The target is a KTSC domain-containing protein from Streptomyces.

Target sequence: MAAVSSVDQATPDTSAAGGVLLHEQVRSSNVRSVGYSPEERVLEVAFHSGGVYRYDNVPADVHRALMRAPSKGGFLARSVKGRYSYRQVSG

Starting nanobody, numbered sequentially along the chain: EVQLVESGGGLVQPGGSLTLSCAASGFTFSSYDMAWYRQAPGKKRELVAYIDIGGVTYYMKSVKGRFTISRDNAKNSVYLQMNSLRAEDTAVYYCAAVRLEGGLDYWGQGTLVTVSS

Here is the predicted structure of the unmutated complex.
């Protein structure tokens, strides 16, 4: 085990606004994958069409509920669309 | 031209049943998720029931177990069976073809459901 050196306290935060989120693949007719940052409270949804959308100020429990929902599209329509500001980031 | 035409609304007693129908044209119906929304006077429009292209459904909590959404791709139609109706179900009901990817949904003109004794 190497000796612990000084901690790099200046490491850039790659999760800053516009950063890349890690995605989890899902089974859905609409949604290809979902990414979430609990630190930024940012939900990102990638659709099979190629479109990718980022939603701001999304609580972690909303992300968890989306991932458990039997219909990802239904959950998005009911509980996400129109509730959180968003932008298209790709597609 | 996209058209969604609702029918089947009317006056019904509490505890009664009603079936709404929505006939769609002007788009590839089988490629769209479909939904019923409702708007009561002085209230915001709310999602009631949702059905995806694979037939998976989603319901608002207050109607789950009482309402059933279904679709018939051969007839380009979506239906809402409403059972055990309550006064709070009184609203204009709208059929919608849902666009999850930032675009506007396609909407019907609405059909009025009144639940009153």
């Amino acid at each position: 085990m190497a000796a612990v050196s000084s901690v790099d306290q200046a490491t850039p935060d790659t999760s800053a606004a516009g950063g890349v989120l890690l995605h989890e693949q899902v089974r859905s007719s609409n949604v290809r994958s979902v990414g979430y940052s609990p630190e930024e409270r940012v939900l990102e949804v990638a659709f099979h069409s190629g479109g990718v959308y980022r939603y701001d100020n999304v609580p972690a429990d909303v992300h968890r509920a989306l991932m458990r929902a039997p219909s990802k599209g239904g959950f998005l329509a009911r509980s996400v669309k129109g509730r959180y500001s968003y932008r298209q980031v790709s597609g | 031209e996209v058209q969604l035409v609702e029918s089947g609304g009317g006056l019904v007693q509490p505890g009664g049943s009603l079936t709404l129908s929505c006939a769609a044209s002007g788009f590839t119906f089988s490629s769209y998720d479909m939904a019923w929304y409702r708007q009561a006077p002085g209230k915001k429009r709310e999602l009631v029931a949702y059905i995806d292209i694979g037939g998976v459904t989603y319901y608002m909590k207050s109607v789950k177990g009482r309402f059933t959404i279904s679709r018939d791709n051969a007839k380009n139609s979506v239906y809402l069976q409403m059972n055990s109706l309550r006064a709070e179900d009184t609203a204009v009901y709208y059929c919608a073809a849902v666009r999850l990817e930032g675009g506007l949904d396609y909407w019907g003109q609405g059909t009025l459901v009144t639940v009153s004794s």

Every structure and binding outcome described here is a computed prediction, not a measurement.

What does Leu100→Met, in the nanobody's CDR3, do to binding? Predicted affinity is lower. Leucine lies against the target's Asn30, Phe47, Gly73 and Ala77, whereas methionine keeps Phe47 and Ala77 and reaches Leu76 but loses Asn30 and Gly73. A branched side chain may fill this largely nonpolar site better than a flexible, linear one. The starting design remains the baseline, the best design so far.

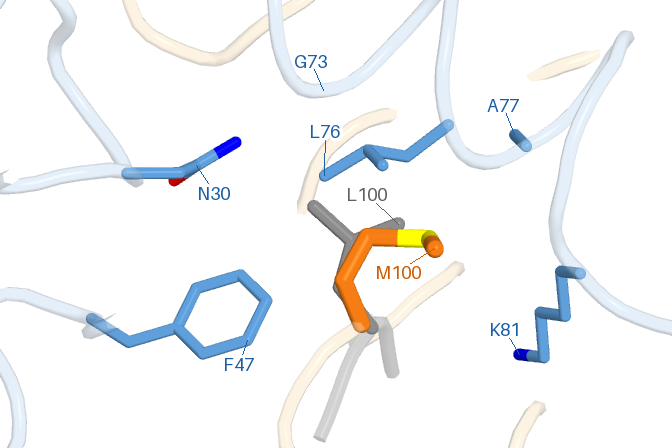
Leu100→Met, with the old side chain in gray, the new one in orange, and target residues including Asn30, Phe47, Leu76 and Ala77 in blue. Here and below, any dashes link polar atoms that lie close in one sampled model; a bond that most other predictions lack is treated as absent in the text.

How does Ile53→Lys in CDR2 fare? It scores above the baseline and is carried forward. Isoleucine rests against the target's Ser29, while lysine forms a hydrogen bond to the neighboring Asn30. This polar target loop seems to suit a long side chain with a hydrogen bond donor at its tip.

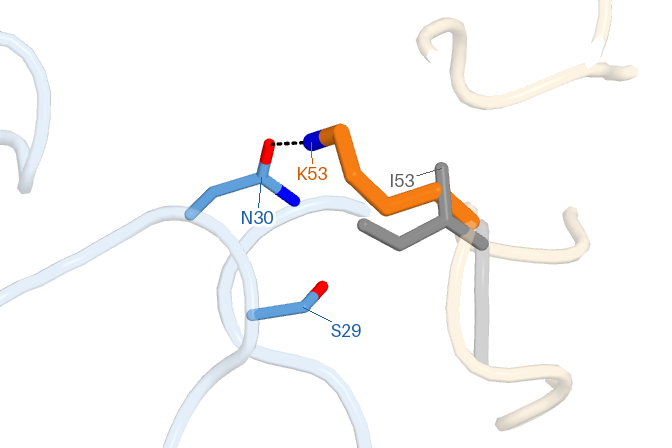
Ile53→Lys beside the target's Ser29 and Asn30.

What happens when Tyr50→Thr puts a smaller side chain in CDR2? The replacement is predicted to impair binding and is dropped. Tyrosine covers Gly73, Gly74 and Ala77 on a target helix, but threonine reaches only Gly74. Such small residues leave the helix surface open, probably favoring a broad ring that can lie against it.

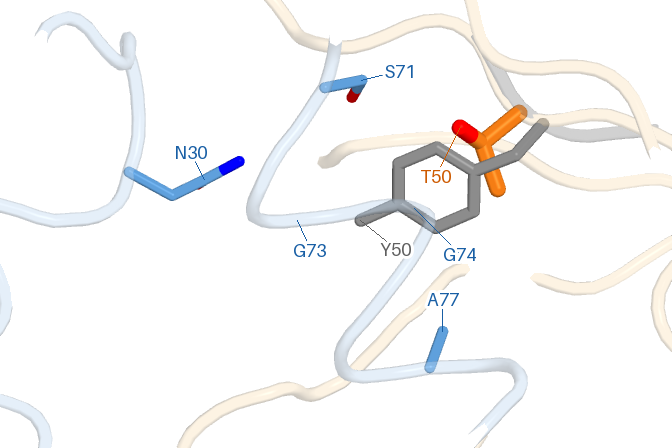
Tyr50→Thr with the target's Gly73, Gly74 and Ala77.

And what of Tyr58→Leu, further along CDR2? Predicted affinity is higher, so Leu58 joins Lys53 in the baseline. Leucine keeps tyrosine's contacts with the target's Gly74 and Arg78 and exchanges Phe75 for Pro70. The binder's Tyr50 also gains a hydrogen bond to the backbone of target Gly73, suggesting that less bulk at position 58 lets CDR2 settle better against the helix.

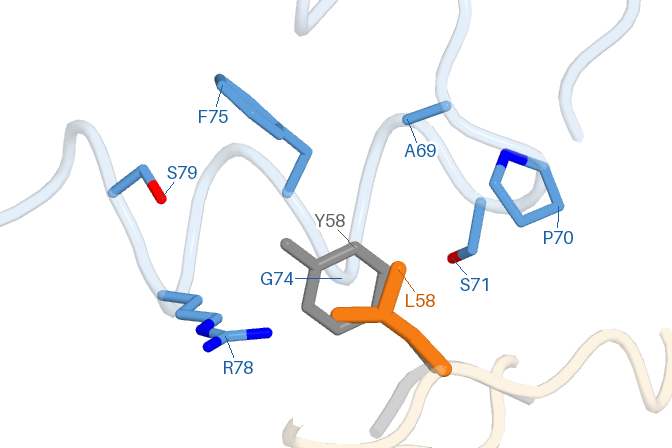
Tyr58→Leu among the target's Pro70, Gly74, Phe75 and Arg78.

How does the design respond to Asp33→Thr in CDR1? The variant scores far below the baseline. Aspartate forms a hydrogen bond to the target's Asn30, and with threonine the nanobody cannot be placed reliably on the target. There are no trustworthy new contacts to interpret, though losing the carboxylate is a plausible cause. Asp33 stays.

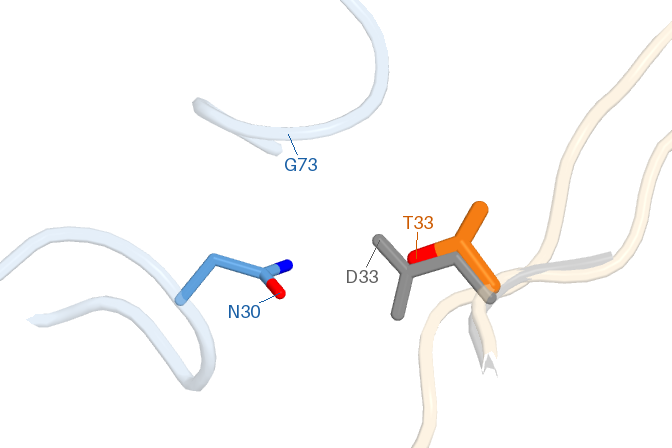
Asp33→Thr near the target's Asn30 and Gly73, with the variant overlaid on the earlier design's pose.

With Leu58 in place, what does the reversal Lys53→Ile do? It is predicted to be deleterious, and lysine is kept. In this baseline, lysine both touches the target's Ser29 and hydrogen bonds to Asn30. Isoleucine only grazes Ser29 and has no polar group to offer, which agrees with the earlier comparison at this position.

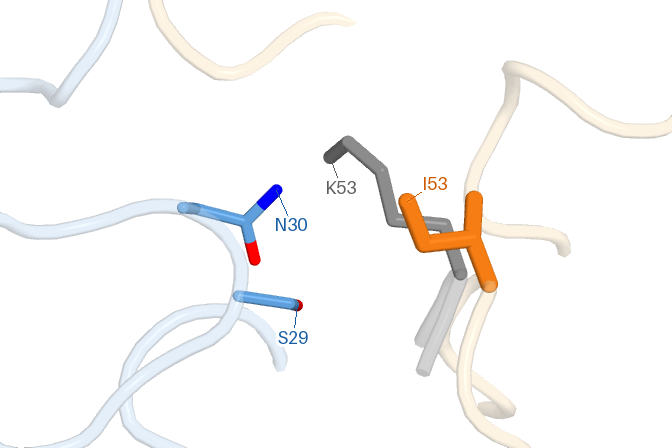
Lys53→Ile next to the target's Ser29 and Asn30.

How does a shorter polar residue compare, as in Lys53→Asn? Predicted affinity is lower, leaving the baseline unchanged. Asparagine makes a hydrogen bond to the target's Ser29 in place of lysine's bond to Asn30. Polarity alone therefore appears insufficient: lysine's reach to Asn30, or perhaps its charge, may be what sets it apart.

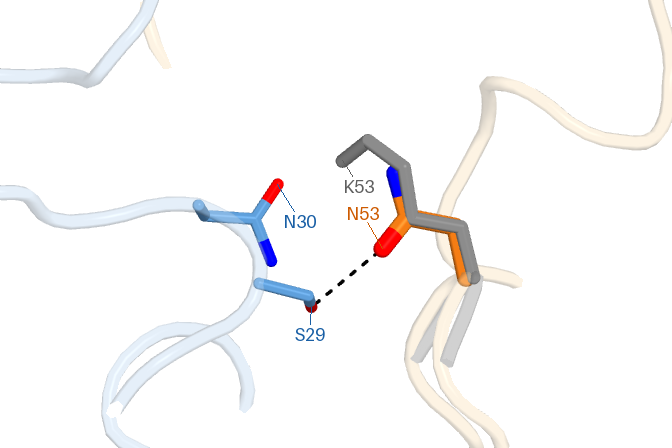
Lys53→Asn alongside the target's Ser29 and Asn30.

What follows from Asp105→Tyr in CDR3? It is predicted to impair binding severely, so Asp105 stays. Aspartate forms a salt bridge with the target's Lys81, whereas tyrosine merely leans against that lysine. The binder also loses Arg99's backbone hydrogen bond to Lys81, Tyr50's bond to Gly73 and Leu58's contact with Pro70. The charge pair may thus help position the whole nanobody.

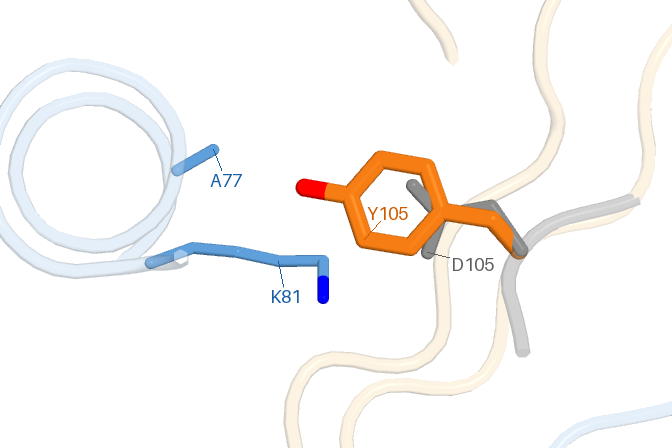
Asp105→Tyr with the target's Ala77 and Lys81, the old binder overlaid on the new pose.

What if Tyr50→Gln exchanges the CDR2 ring for a flexible amide? This variant scores far below the baseline and is set aside. Tyrosine spans the target's Gly73, Gly74 and Ala77 while bonding to the Gly73 backbone, and the glutamine variant finds no dependable binding arrangement. Glutamine can donate a hydrogen bond too, so the missing ingredient may be the rigid, flat ring.

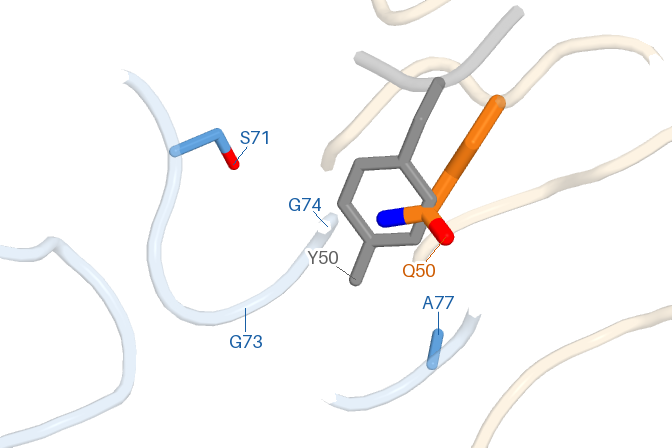
Tyr50→Gln facing the target's Ser71, Gly73, Gly74 and Ala77.

What comes of adding a small side chain to CDR3 with Gly103→Ser? The replacement is predicted to be deleterious, and glycine remains. Glycine just brushes the target's Lys81, and serine has no consistent contact with the target. So small a difference does not explain the result, although the loop may rely on glycine's backbone flexibility.

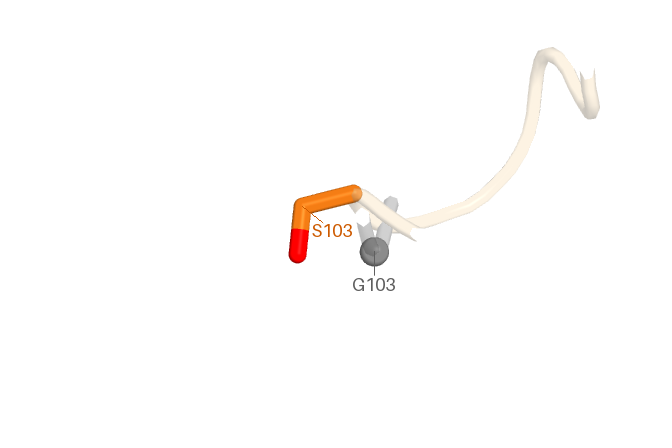
Gly103→Ser, with no target residue near enough to be drawn.

How does Val56→Asp, which adds a negative charge to CDR2, turn out? It is predicted to improve binding and enters the baseline beside Lys53 and Leu58. Both valine and aspartate sit against the target's Ser71, and the contact changes occur nearby. The binder's Asp52 gains a hydrogen bond to Ser71, its Gly54 backbone gains one to Ser29, and its Leu58 shifts from Pro70 to Phe75. The benefit may be indirect, arising from how CDR2 is seated.

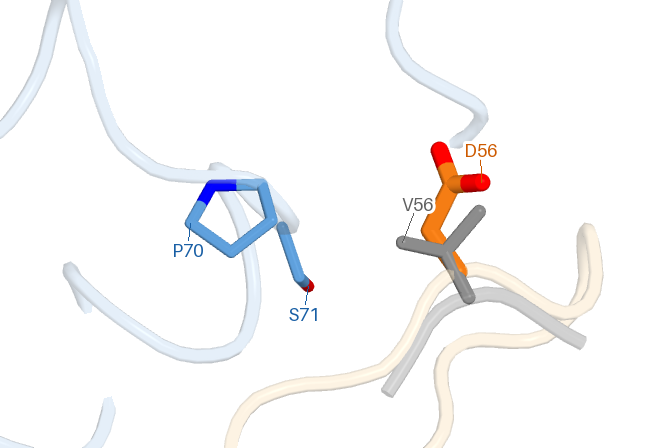
Val56→Asp beside the target's Pro70 and Ser71.

Now that Asp56 is present, how does Tyr50→Gln fare? Predicted affinity is again much lower, and tyrosine is retained. Tyr50 still covers the target helix and bonds to the Gly73 backbone, while glutamine leaves the nanobody's placement uncertain. The added CDR2 hydrogen bonds apparently cannot compensate for the ring.

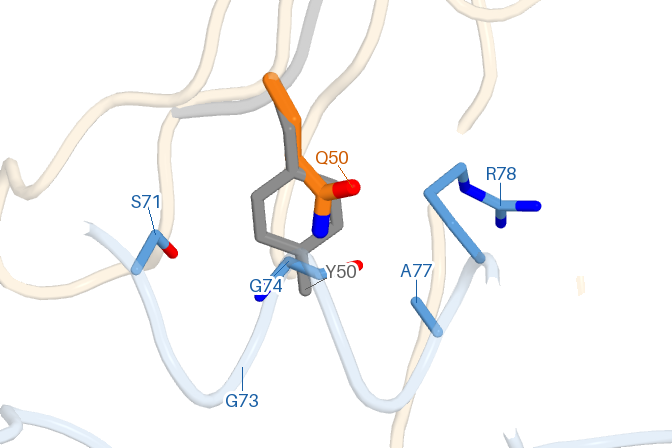
Tyr50→Gln with the target's Gly73, Gly74, Ala77 and Arg78.

What does restoring the original residue through Leu58→Tyr do here? The variant scores far below the baseline, so Leu58 stays. Tyrosine touches the target's Pro70 as well as leucine's partners Gly74, Phe75 and Arg78. However, the binder loses Tyr50's hydrogen bond to Gly73 and a bond that its Gly103 backbone now makes to Lys81. The larger ring seems to gain local contact at the expense of fit elsewhere.

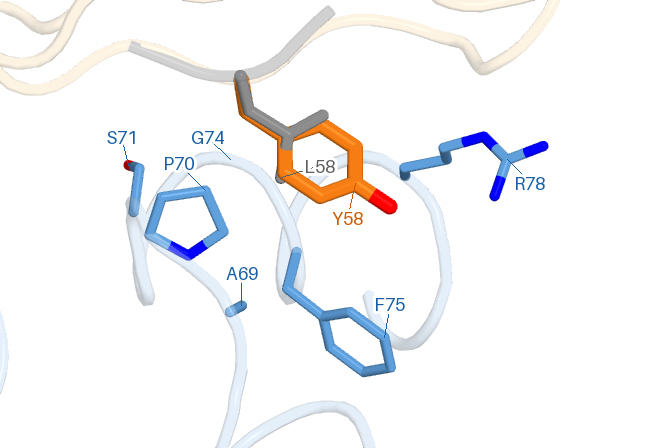
Leu58→Tyr among the target's Pro70, Gly74, Phe75 and Arg78.

How does a nonpolar chain compare with the ring, in Tyr50→Met? It is predicted to be strongly deleterious and is not adopted. Tyrosine's hold on the target's Gly73, Gly74 and Ala77 gives way to a complex that cannot be modelled with confidence. Together with threonine and glutamine, this suggests that the site favors tyrosine's combination of ring and hydroxyl, though their separate contributions remain unknown.

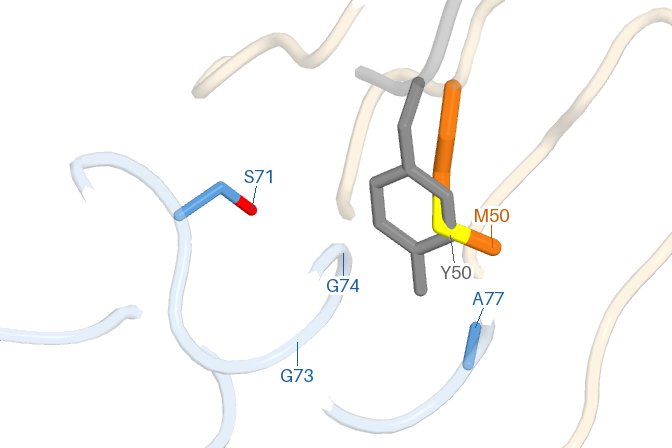
Tyr50→Met opposite the target's Ser71, Gly73, Gly74 and Ala77.

Back in CDR1, what is the effect of Asp33→Ser? Predicted affinity is much lower, and the baseline stands. Serine, like aspartate, hydrogen bonds to the target's Asn30, and the binder's Leu58 gains contact with Pro70. Yet the bonds from the binder's Tyr50, Asp52 and Lys53 to the target's Gly73, Ser71 and Asn30, respectively, all disappear. Aspartate's charge or shape may organize this surrounding network.

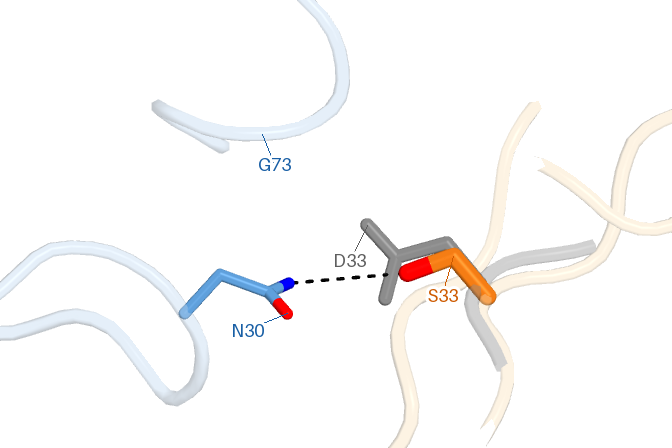
Asp33→Ser near the target's Asn30 and Gly73.

And what happens with Asp33→Gly, which removes that side chain? It is predicted to impair binding greatly, so aspartate is kept. Glycine makes no stable contact with the target, giving up the bond to Asn30, and the same neighboring hydrogen bonds vanish as with serine. The results for threonine, serine and glycine all point to a specific role for the carboxylate.

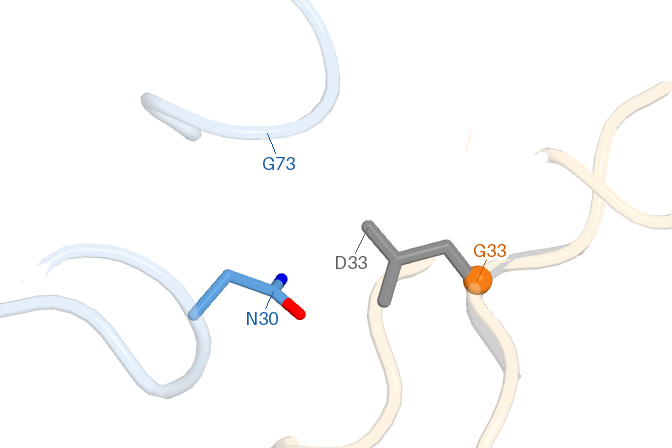
Asp33→Gly with the target's Asn30 and Gly73.

The best design overall carries Ile53→Lys + Val56→Asp + Tyr58→Leu, all in CDR2. It scores far above the starting nanobody, and its interface is predicted with confidence.

Final sequence: EVQLVESGGGLVQPGGSLTLSCAASGFTFSSYDMAWYRQAPGKKRELVAYIDKGGDTLYMKSVKGRFTISRDNAKNSVYLQMNSLRAEDTAVYYCAAVRLEGGLDYWGQGTLVTVSS

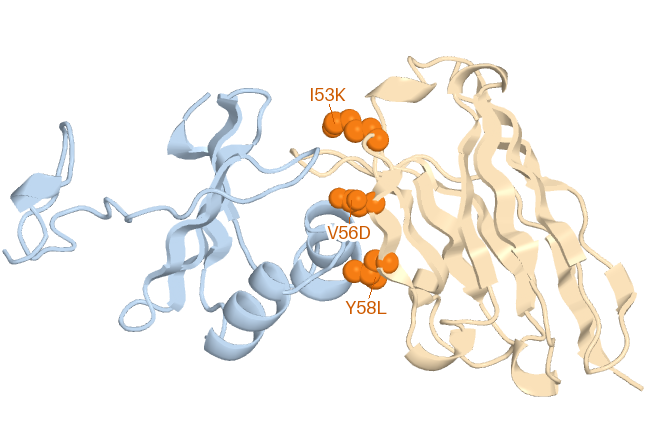
The whole final complex, with the target in pale blue, the binder in pale orange and the side chains that differ from the start as orange spheres.

Against this target, the predictions favor a binder built around Tyr50, Asp33 and Asp105. Tyr50 lays its ring over the target's Gly73, Gly74 and Ala77 and bonds to the helix backbone, Asp33 offers a carboxylate to Asn30, and Asp105 pairs with Lys81, which the backbones of the binder's Arg99 and Gly103 also engage. Leucine is preferred to methionine at position 100, beside the target's Phe47. The binder's Glu101 meets the target's Phe47, Tyr53 and Ser49, although no variant tests its importance.

Elsewhere in CDR2, the predictions favor a long hydrogen bond donor, lysine, at position 53, aspartate over valine at 56, and the compact, nonpolar leucine at 58. They argue against nonaromatic residues at 50, small neutral residues at 33, tyrosine at 58 or 105, and serine in place of Gly103. Above all, they favor side chains that leave the surrounding hydrogen bonds intact, even over those that touch more of the target.